Shaping a helical minibinder against a PIN domain surface

A binder for this site must cover exposed aromatic and aliphatic side chains while accommodating the charges and backbone groups among them, which pay a price for leaving water unless they find new partners. The target is a PIN domain-containing protein from Methanosarcinales, and the binder is an 84-residue helical miniprotein. All structures and outcomes here are computed, so experiments might tell a different story.

Target sequence: MLLVVDANILFSAIIARSKTCDLMFSERLQLIAPEFLFIELEEHKDEIIAKSSLSEDDFDEFVNLLKERIDIIPGQEFERFLTEYFALAMRFDAAIWSNDKRLKKQSLIKVFSTSDLILSLSLI

Starting binder sequence: SKGWKELAKEIREALKNYGPKQMLQVAIEIGLKALKYLTPKDRKKLEEELERFIERIIENEAKASEAFRDFVEIVLDLVIKDNQ

Folding the sequences together gives this model.
């Protein structure tokens, strides 16, 4: 299953260290993300560290593990979240992994919530 | 260069009967192509309008053609303005 990871999913995996984190490392998921997403992650580093109980070194190490797990797609210059997510989803014929309920209103690109993925992987 | 004139022609021709997914694909494509012909200020304007177009489709797929026309006309106007 090929998924575009949104910003909140990525941040939640680091902060909560919960089912989102477990799903990120599931071999049954193939993950892609726009490069600017990791730029945003670094810009919010201090906030994430404060919320996560990670040391700065543990944060850096975990981000490097995520970068190896997620296929980071360079070259998008739009700097707009929805544009970047939809462009990647269409380019790679992927779904979007997001808990944003607005995205589920449309039928053009498949959207999986974290709950959808937990249920899907539990039934398989 | 006359490269922008060929793009402007392509943008005008984009006003076809597309389905909403094709409209999204074409909008992103012409947006990417237009960026190199725009001033930095107008690149930001294009980016904002493309994001707004996507938001409009998400909120109401049935009116995707209206949103698409609005976006296409904005991109065309920006390309012509910045290069005429």
């Amino acid at each position: 299953m090929l998924l575009v990871v949104d910003a909140n999913i990525l941040f939640s995996a680091i902060i909560a260290r919960s089912k989102t984190c477990d799903l990120m490392f599931s071999e049954r998921l193939q993950l892609i993300a726009p490069e600017f997403l990791f730029i945003e992650l670094e810009e919010h580093k201090d906030e994430i560290i404060a919320k996560s109980s990670l040391s700065e070194d543990d944060f850096d190490e975990f981000v490097n593990l995520l970068k190896e797990r997620i296929d980071i797609i360079p070259g998008q210059e739009f700097e707009r979240f929805l544009t970047e997510y939809f462009a990647l989803a269409m380019r790679f014929d992927a779904a979007i992994w997001s808990n944003d309920k607005r995205l589920k209103k449309q039928s053009l690109i498949k959207v999986f919530s974290t709950s959808d993925l937990i249920l899907s992987l539990s039934l398989i | 260069s006359k490269g922008w004139k060929e793009l402007a022609k392509e943008i005008r021709e984009a006003l076809k009967n597309y389905g909403p997914k094709q409209m999204l694909q074409v909008a992103i494509e012409i947006g990417l192509k237009a960026l190199k012909y725009l001033t930095p200020k107008d690149r930001k304007k294009l980016e904002e309008e493309l994001e707004r177009f996507i938001e409009r489709i998400i909120e109401n797929e049935a009116k995707a053609s209206e949103a698409f026309r609005d976006f296409v006309e904005i991109v065309l106007d920006l390309v012509i303005k910045d290069n005429q």

The binder's second helix lays L24, Q25, I28, L32 and L35 across target F78, F86, A87 and M90. Its third helix sets L50, I54 and I58 along target F78, L82, T83 and F86, with glutamates nearby making polar contacts. Each mutant is built on the running best and compared with it, and its swaps are kept only if it ranks higher.

I28V, in the second helix, is predicted to be harmless. Isoleucine rests against target A87, whereas the shorter valine only grazes F78, A87 and M90, and binder L24 loses target F86. The site seems to tolerate this looser fit, and the starting design remains the running best.

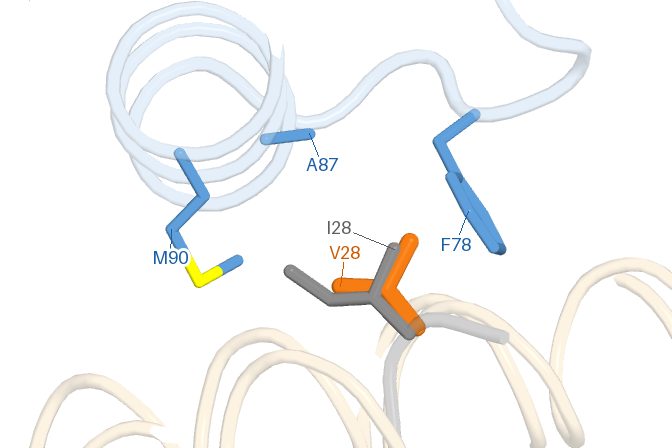
I28V, with the old side chain in gray, the new one in orange, and target F78, A87 and M90 in blue. Each close-up shows one of several predicted models, with close polar atoms joined by dashes; the text goes by what most predictions agree on, which may be fewer bonds.

Q25I+E48Y+I54N+E59Y ranks far lower. The mutant cannot be placed reliably on the target. The swaps remove salt bridges to target R80 and K105 and put a polar amide where I54 meets target L82, T83 and F86. Burying that amide is plausibly costly, but no single swap can be blamed.

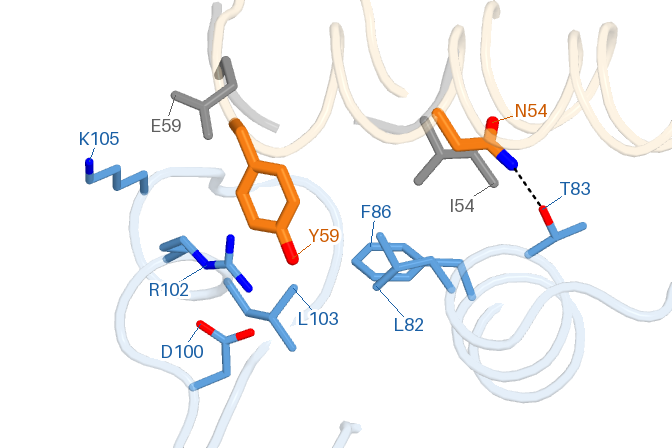
I54N and E59Y, with target L82, T83, F86 and K105 among the residues shown.

L32V, in the second helix, leaves predicted binding about the same. Both side chains lie against target F78, so this contact apparently does not need leucine's reach. The swap is not kept.

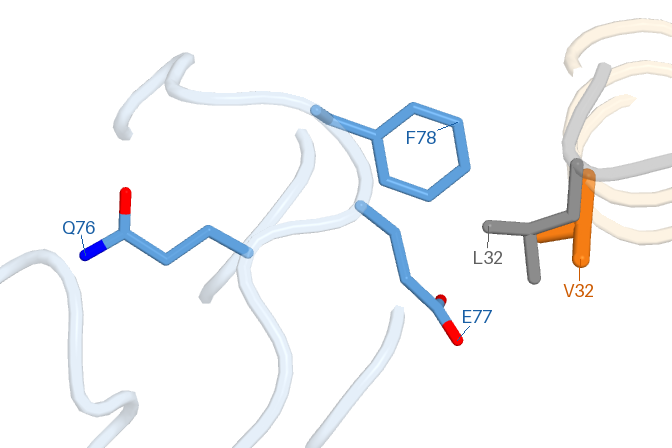
L32V beside target Q76, E77 and F78.

E48L, in the third helix, is predicted to be neutral. Glutamate forms a salt bridge with target R80, which leucine merely brushes. The bridge seems to add little, as is common where water competes for both charges.

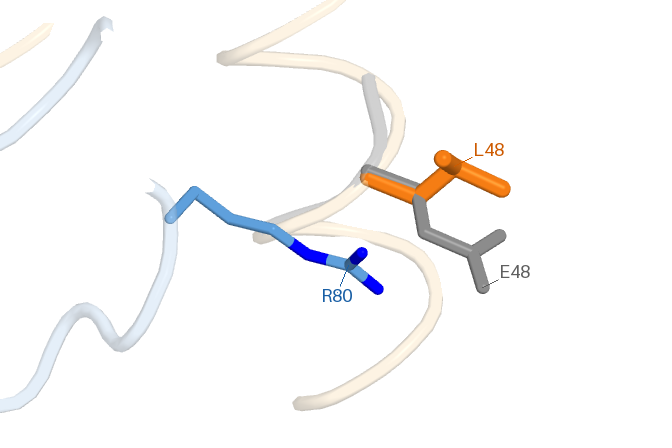
E48L beside target R80.

K44Y+L46V ranks level with the running best. In the third helix, tyrosine reaches target R80 where lysine had no stable partner, while valine gives up a faint contact with target F78. Binder E48 also loses its salt bridge, so the gains and losses may cancel or simply be small.

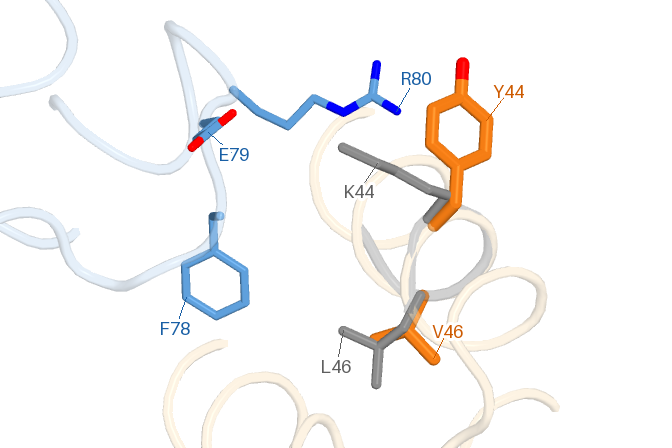
K44Y+L46V with target F78, E79 and R80.

L24G+Q25E+I28L+E48S is predicted to impair binding severely. No dependable bound arrangement emerges. The three altered positions in the second helix had covered target F86, A87 and M90, and E48 had paired with target R80. Glycine removes a hydrophobic side chain and tends to loosen helices, making it a reasonable suspect, though its effect is not isolated.

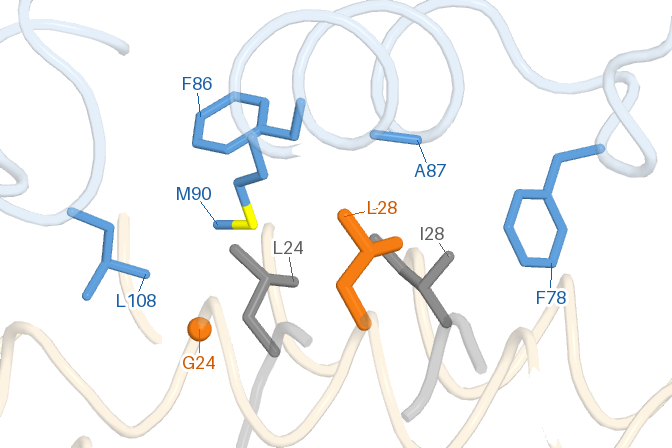
I28L and L24G with target F78, F86, A87, M90 and L108.

L15R+L32E is predicted to improve binding and becomes the running best. Position 15, in the first helix, has no lasting target contact before or after, and E32 leans on target F78 as leucine did. Charged residues may suit these positions if they are partly exposed, but the contacts neither explain the gain nor assign it to one swap.

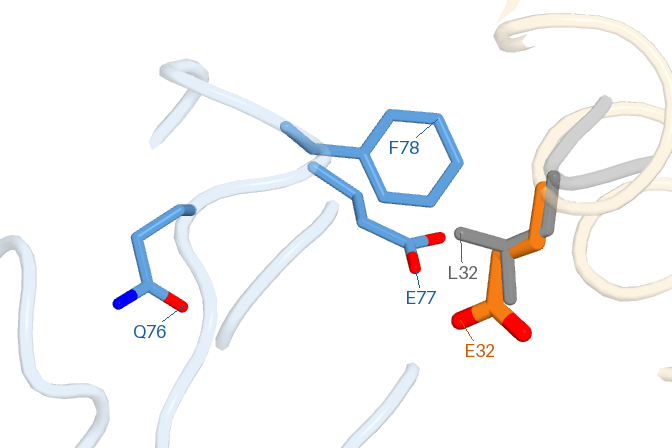
L32E beside target Q76, E77 and F78.

I58Y, in the third helix, ranks much lower. Isoleucine contacts target F86 and Q106, while tyrosine leaves F86 and spans L82, R102, L103 and Q106. New contacts appear elsewhere, including a salt bridge from binder E51 to target R80, but E51 loses its hydrogen bonds to the target's L82 and T83 backbone and T83 side chain. The bulky ring probably shifts the helix, and the added contacts fail to compensate.

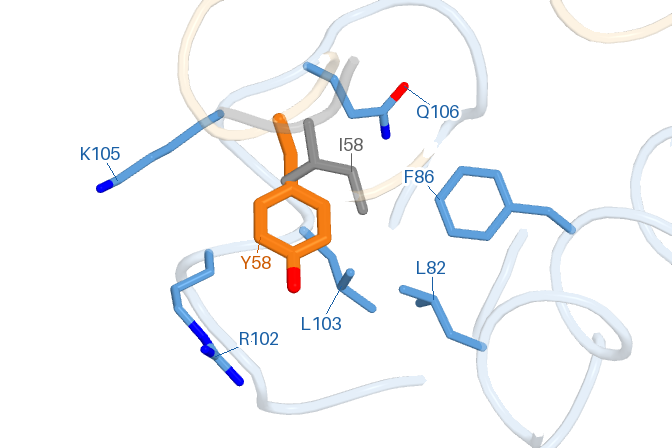
I58Y among target L82, F86, R102, L103, K105 and Q106.

K21I, in the second helix, is predicted to be harmful. Lysine lightly touches target M90, L108 and I109, whereas isoleucine settles against M90 alone. A long, flexible, polar side chain may suit the approach to the target loop better than a branched hydrophobic one.

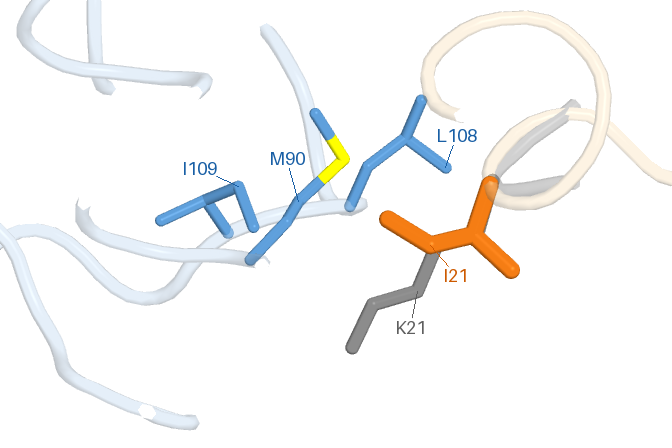
K21I with target M90, L108 and I109.

E47S, in the third helix, ranks higher and is carried forward. Serine keeps the contact with target F78, adds a hydrogen bond to its backbone and touches target R80, although binder E48 loses its salt bridge. The new bond may help, as may removing a negative charge that lay near target E79 in the starting design.

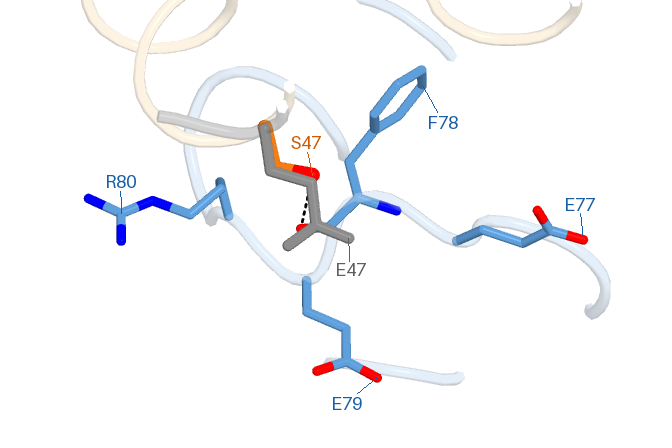
E47S with target E77, F78, E79 and R80.

E61I, in the loop after the third helix, makes no appreciable difference to predicted binding. Isoleucine retains the contact with target L108 but forfeits glutamate's hydrogen bonds to target S107. Binder I57 gains target L108, while binder I58 loses target L82. The hydrogen bonds appear replaceable, perhaps by nonpolar contact, but E61 stays.

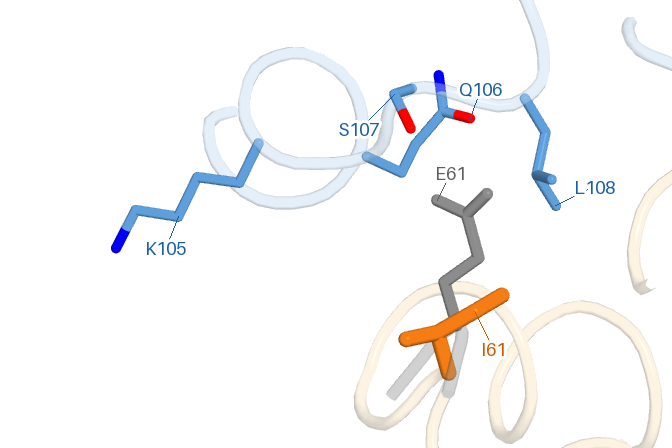
E61I beside target K105, Q106, S107 and L108.

I54E+E61K is predicted to be very harmful. The mutant has no trustworthy placement on the target. Lysine replaces the partner of target S107, and glutamate brings a charge to the patch formed by target L82, T83 and F86. Since position 61 tolerates isoleucine, charge burial at 54 is the likelier cause, though lysine may contribute.

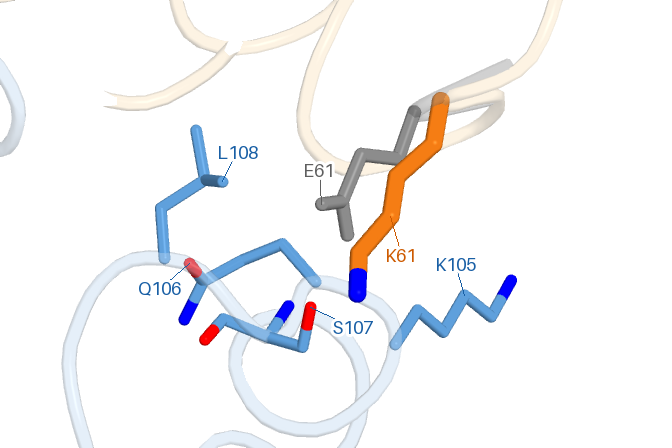
E61K, laid onto the earlier design's pose, with target K105, Q106, S107 and L108.

I28M+E61H ranks lower. Methionine extends the contact with target A87 to F86 and M90, while histidine keeps target L108 without bonding to S107. Binder K21 loses target M90, and binder E32 loses target F78. The longer residue at 28 may push its neighbors away, but the two swaps cannot be separated.

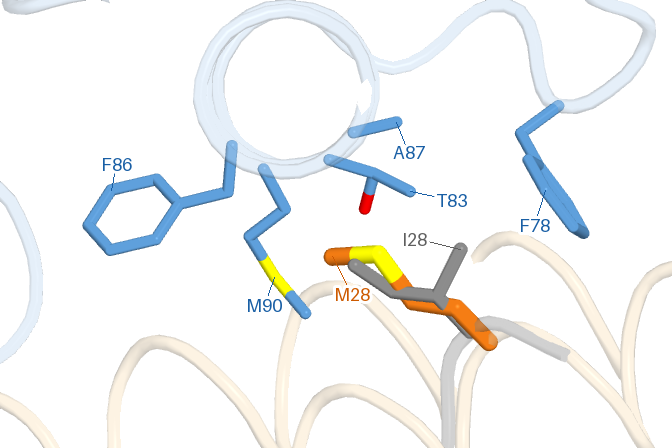
I28M with target F78, T83, F86, A87 and M90.

R15K+S47L is predicted to be harmless and is not kept. Position 15 still lacks a target partner. Leucine touches target F78 without serine's hydrogen bond, binder I28 takes over from L35 against that ring, and binder E48 regains target R80. This suggests that shedding glutamate at 47 matters more than the hydrogen bond, although the other changes could be compensating.

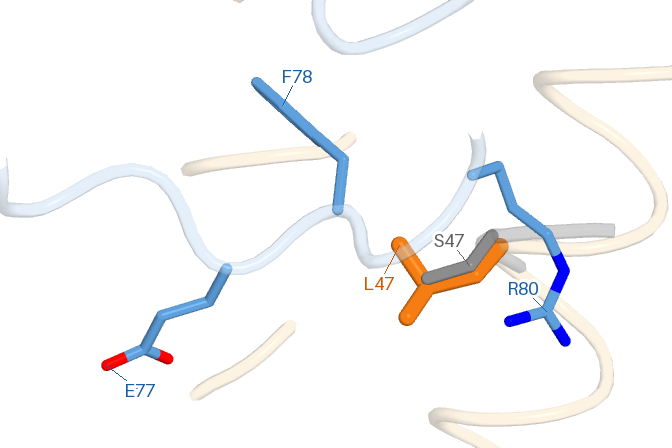
S47L with target E77, F78 and R80.

K16G+M23E+Q25K+F53Y is predicted to be helpful, and all four swaps enter the running best. Only position 25 consistently touches the target, meeting M90 as either glutamine or lysine. Binder I57 gains target L108, and binder L24 loses target F86. The swaps in the loop at 16 and the helices at 23 and 53 may adjust the binder's own fold, but the contacts leave the cause open.

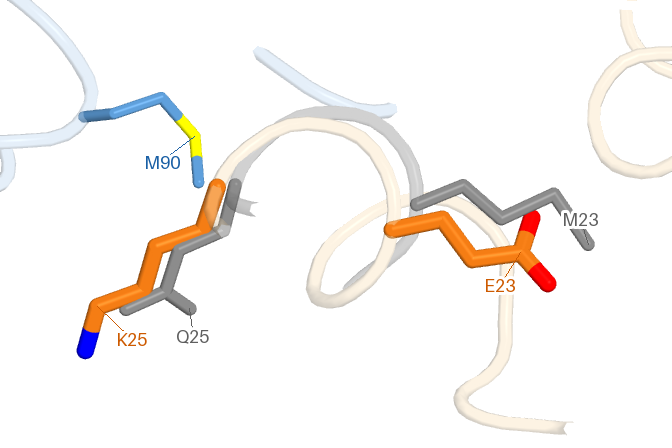
Q25K and M23E with target M90.

N60D ranks about the same and is set aside. Neither residue at this loop position holds a contact with the target, which may be why the added charge matters little.

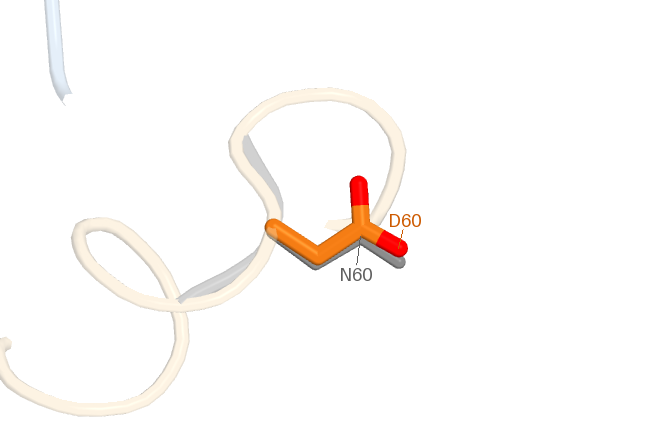
N60D, with no target residue close enough to be drawn.

K25Q+L50A leaves predicted binding essentially unchanged and is not adopted. Glutamine meets target M90 as lysine does. Alanine keeps target F78 but loses T83, to which binder E51 gains a backbone hydrogen bond. In this combination, neither the charge at 25 nor the bulk at 50 seems essential.

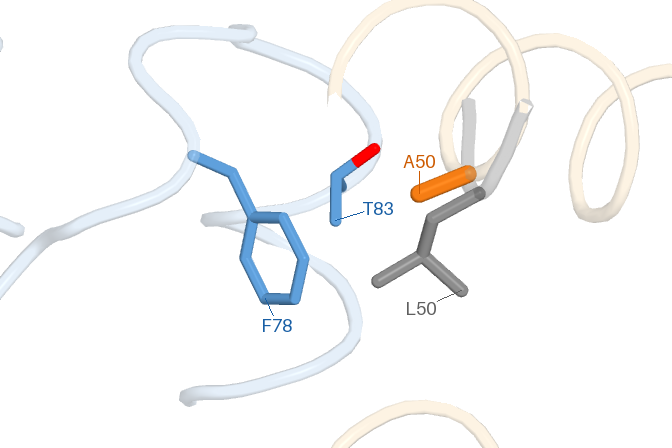
L50A with target F78 and T83.

The best design overall carries L15R+K16G+M23E+Q25K+L32E+E47S+F53Y. It ranks far higher than the start, and its interface is predicted with confidence.

Final binder sequence: SKGWKELAKEIREARGNYGPKQELKVAIEIGEKALKYLTPKDRKKLSEELERYIERIIENEAKASEAFRDFVEIVLDLVIKDNQ

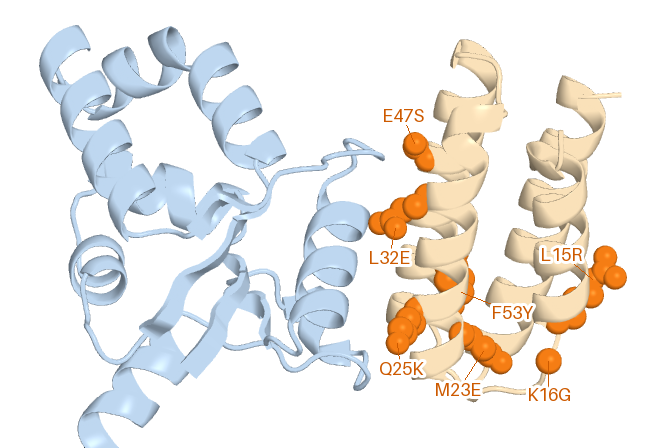
The final complex, with the target in pale blue, the binder in pale orange and the side chains that differ from the start as orange spheres.

The predictions favor a nonpolar center of moderately sized side chains: binder I54 and I58 against target L82 and F86, with binder L24 and I28 against target M90 and A87. Beside it, they favor keeping binder E51 hydrogen bonded to target L82 and T83. Binder P20, K21, I57 and E61 meet target L108, and lysine is preferred to isoleucine at 21.

Around target F78, the predictions favor an uncharged residue at binder position 47 and allow varied side chains at 32 and 50. The salt bridge from binder E48 and the hydrogen bonds from E61 each appear dispensable. The change most clearly disfavored on its own is tyrosine at 58. On the less certain evidence of combined swaps, the predictions also argue against polar or charged residues at 54, glycine at 24 and a longer side chain at 28.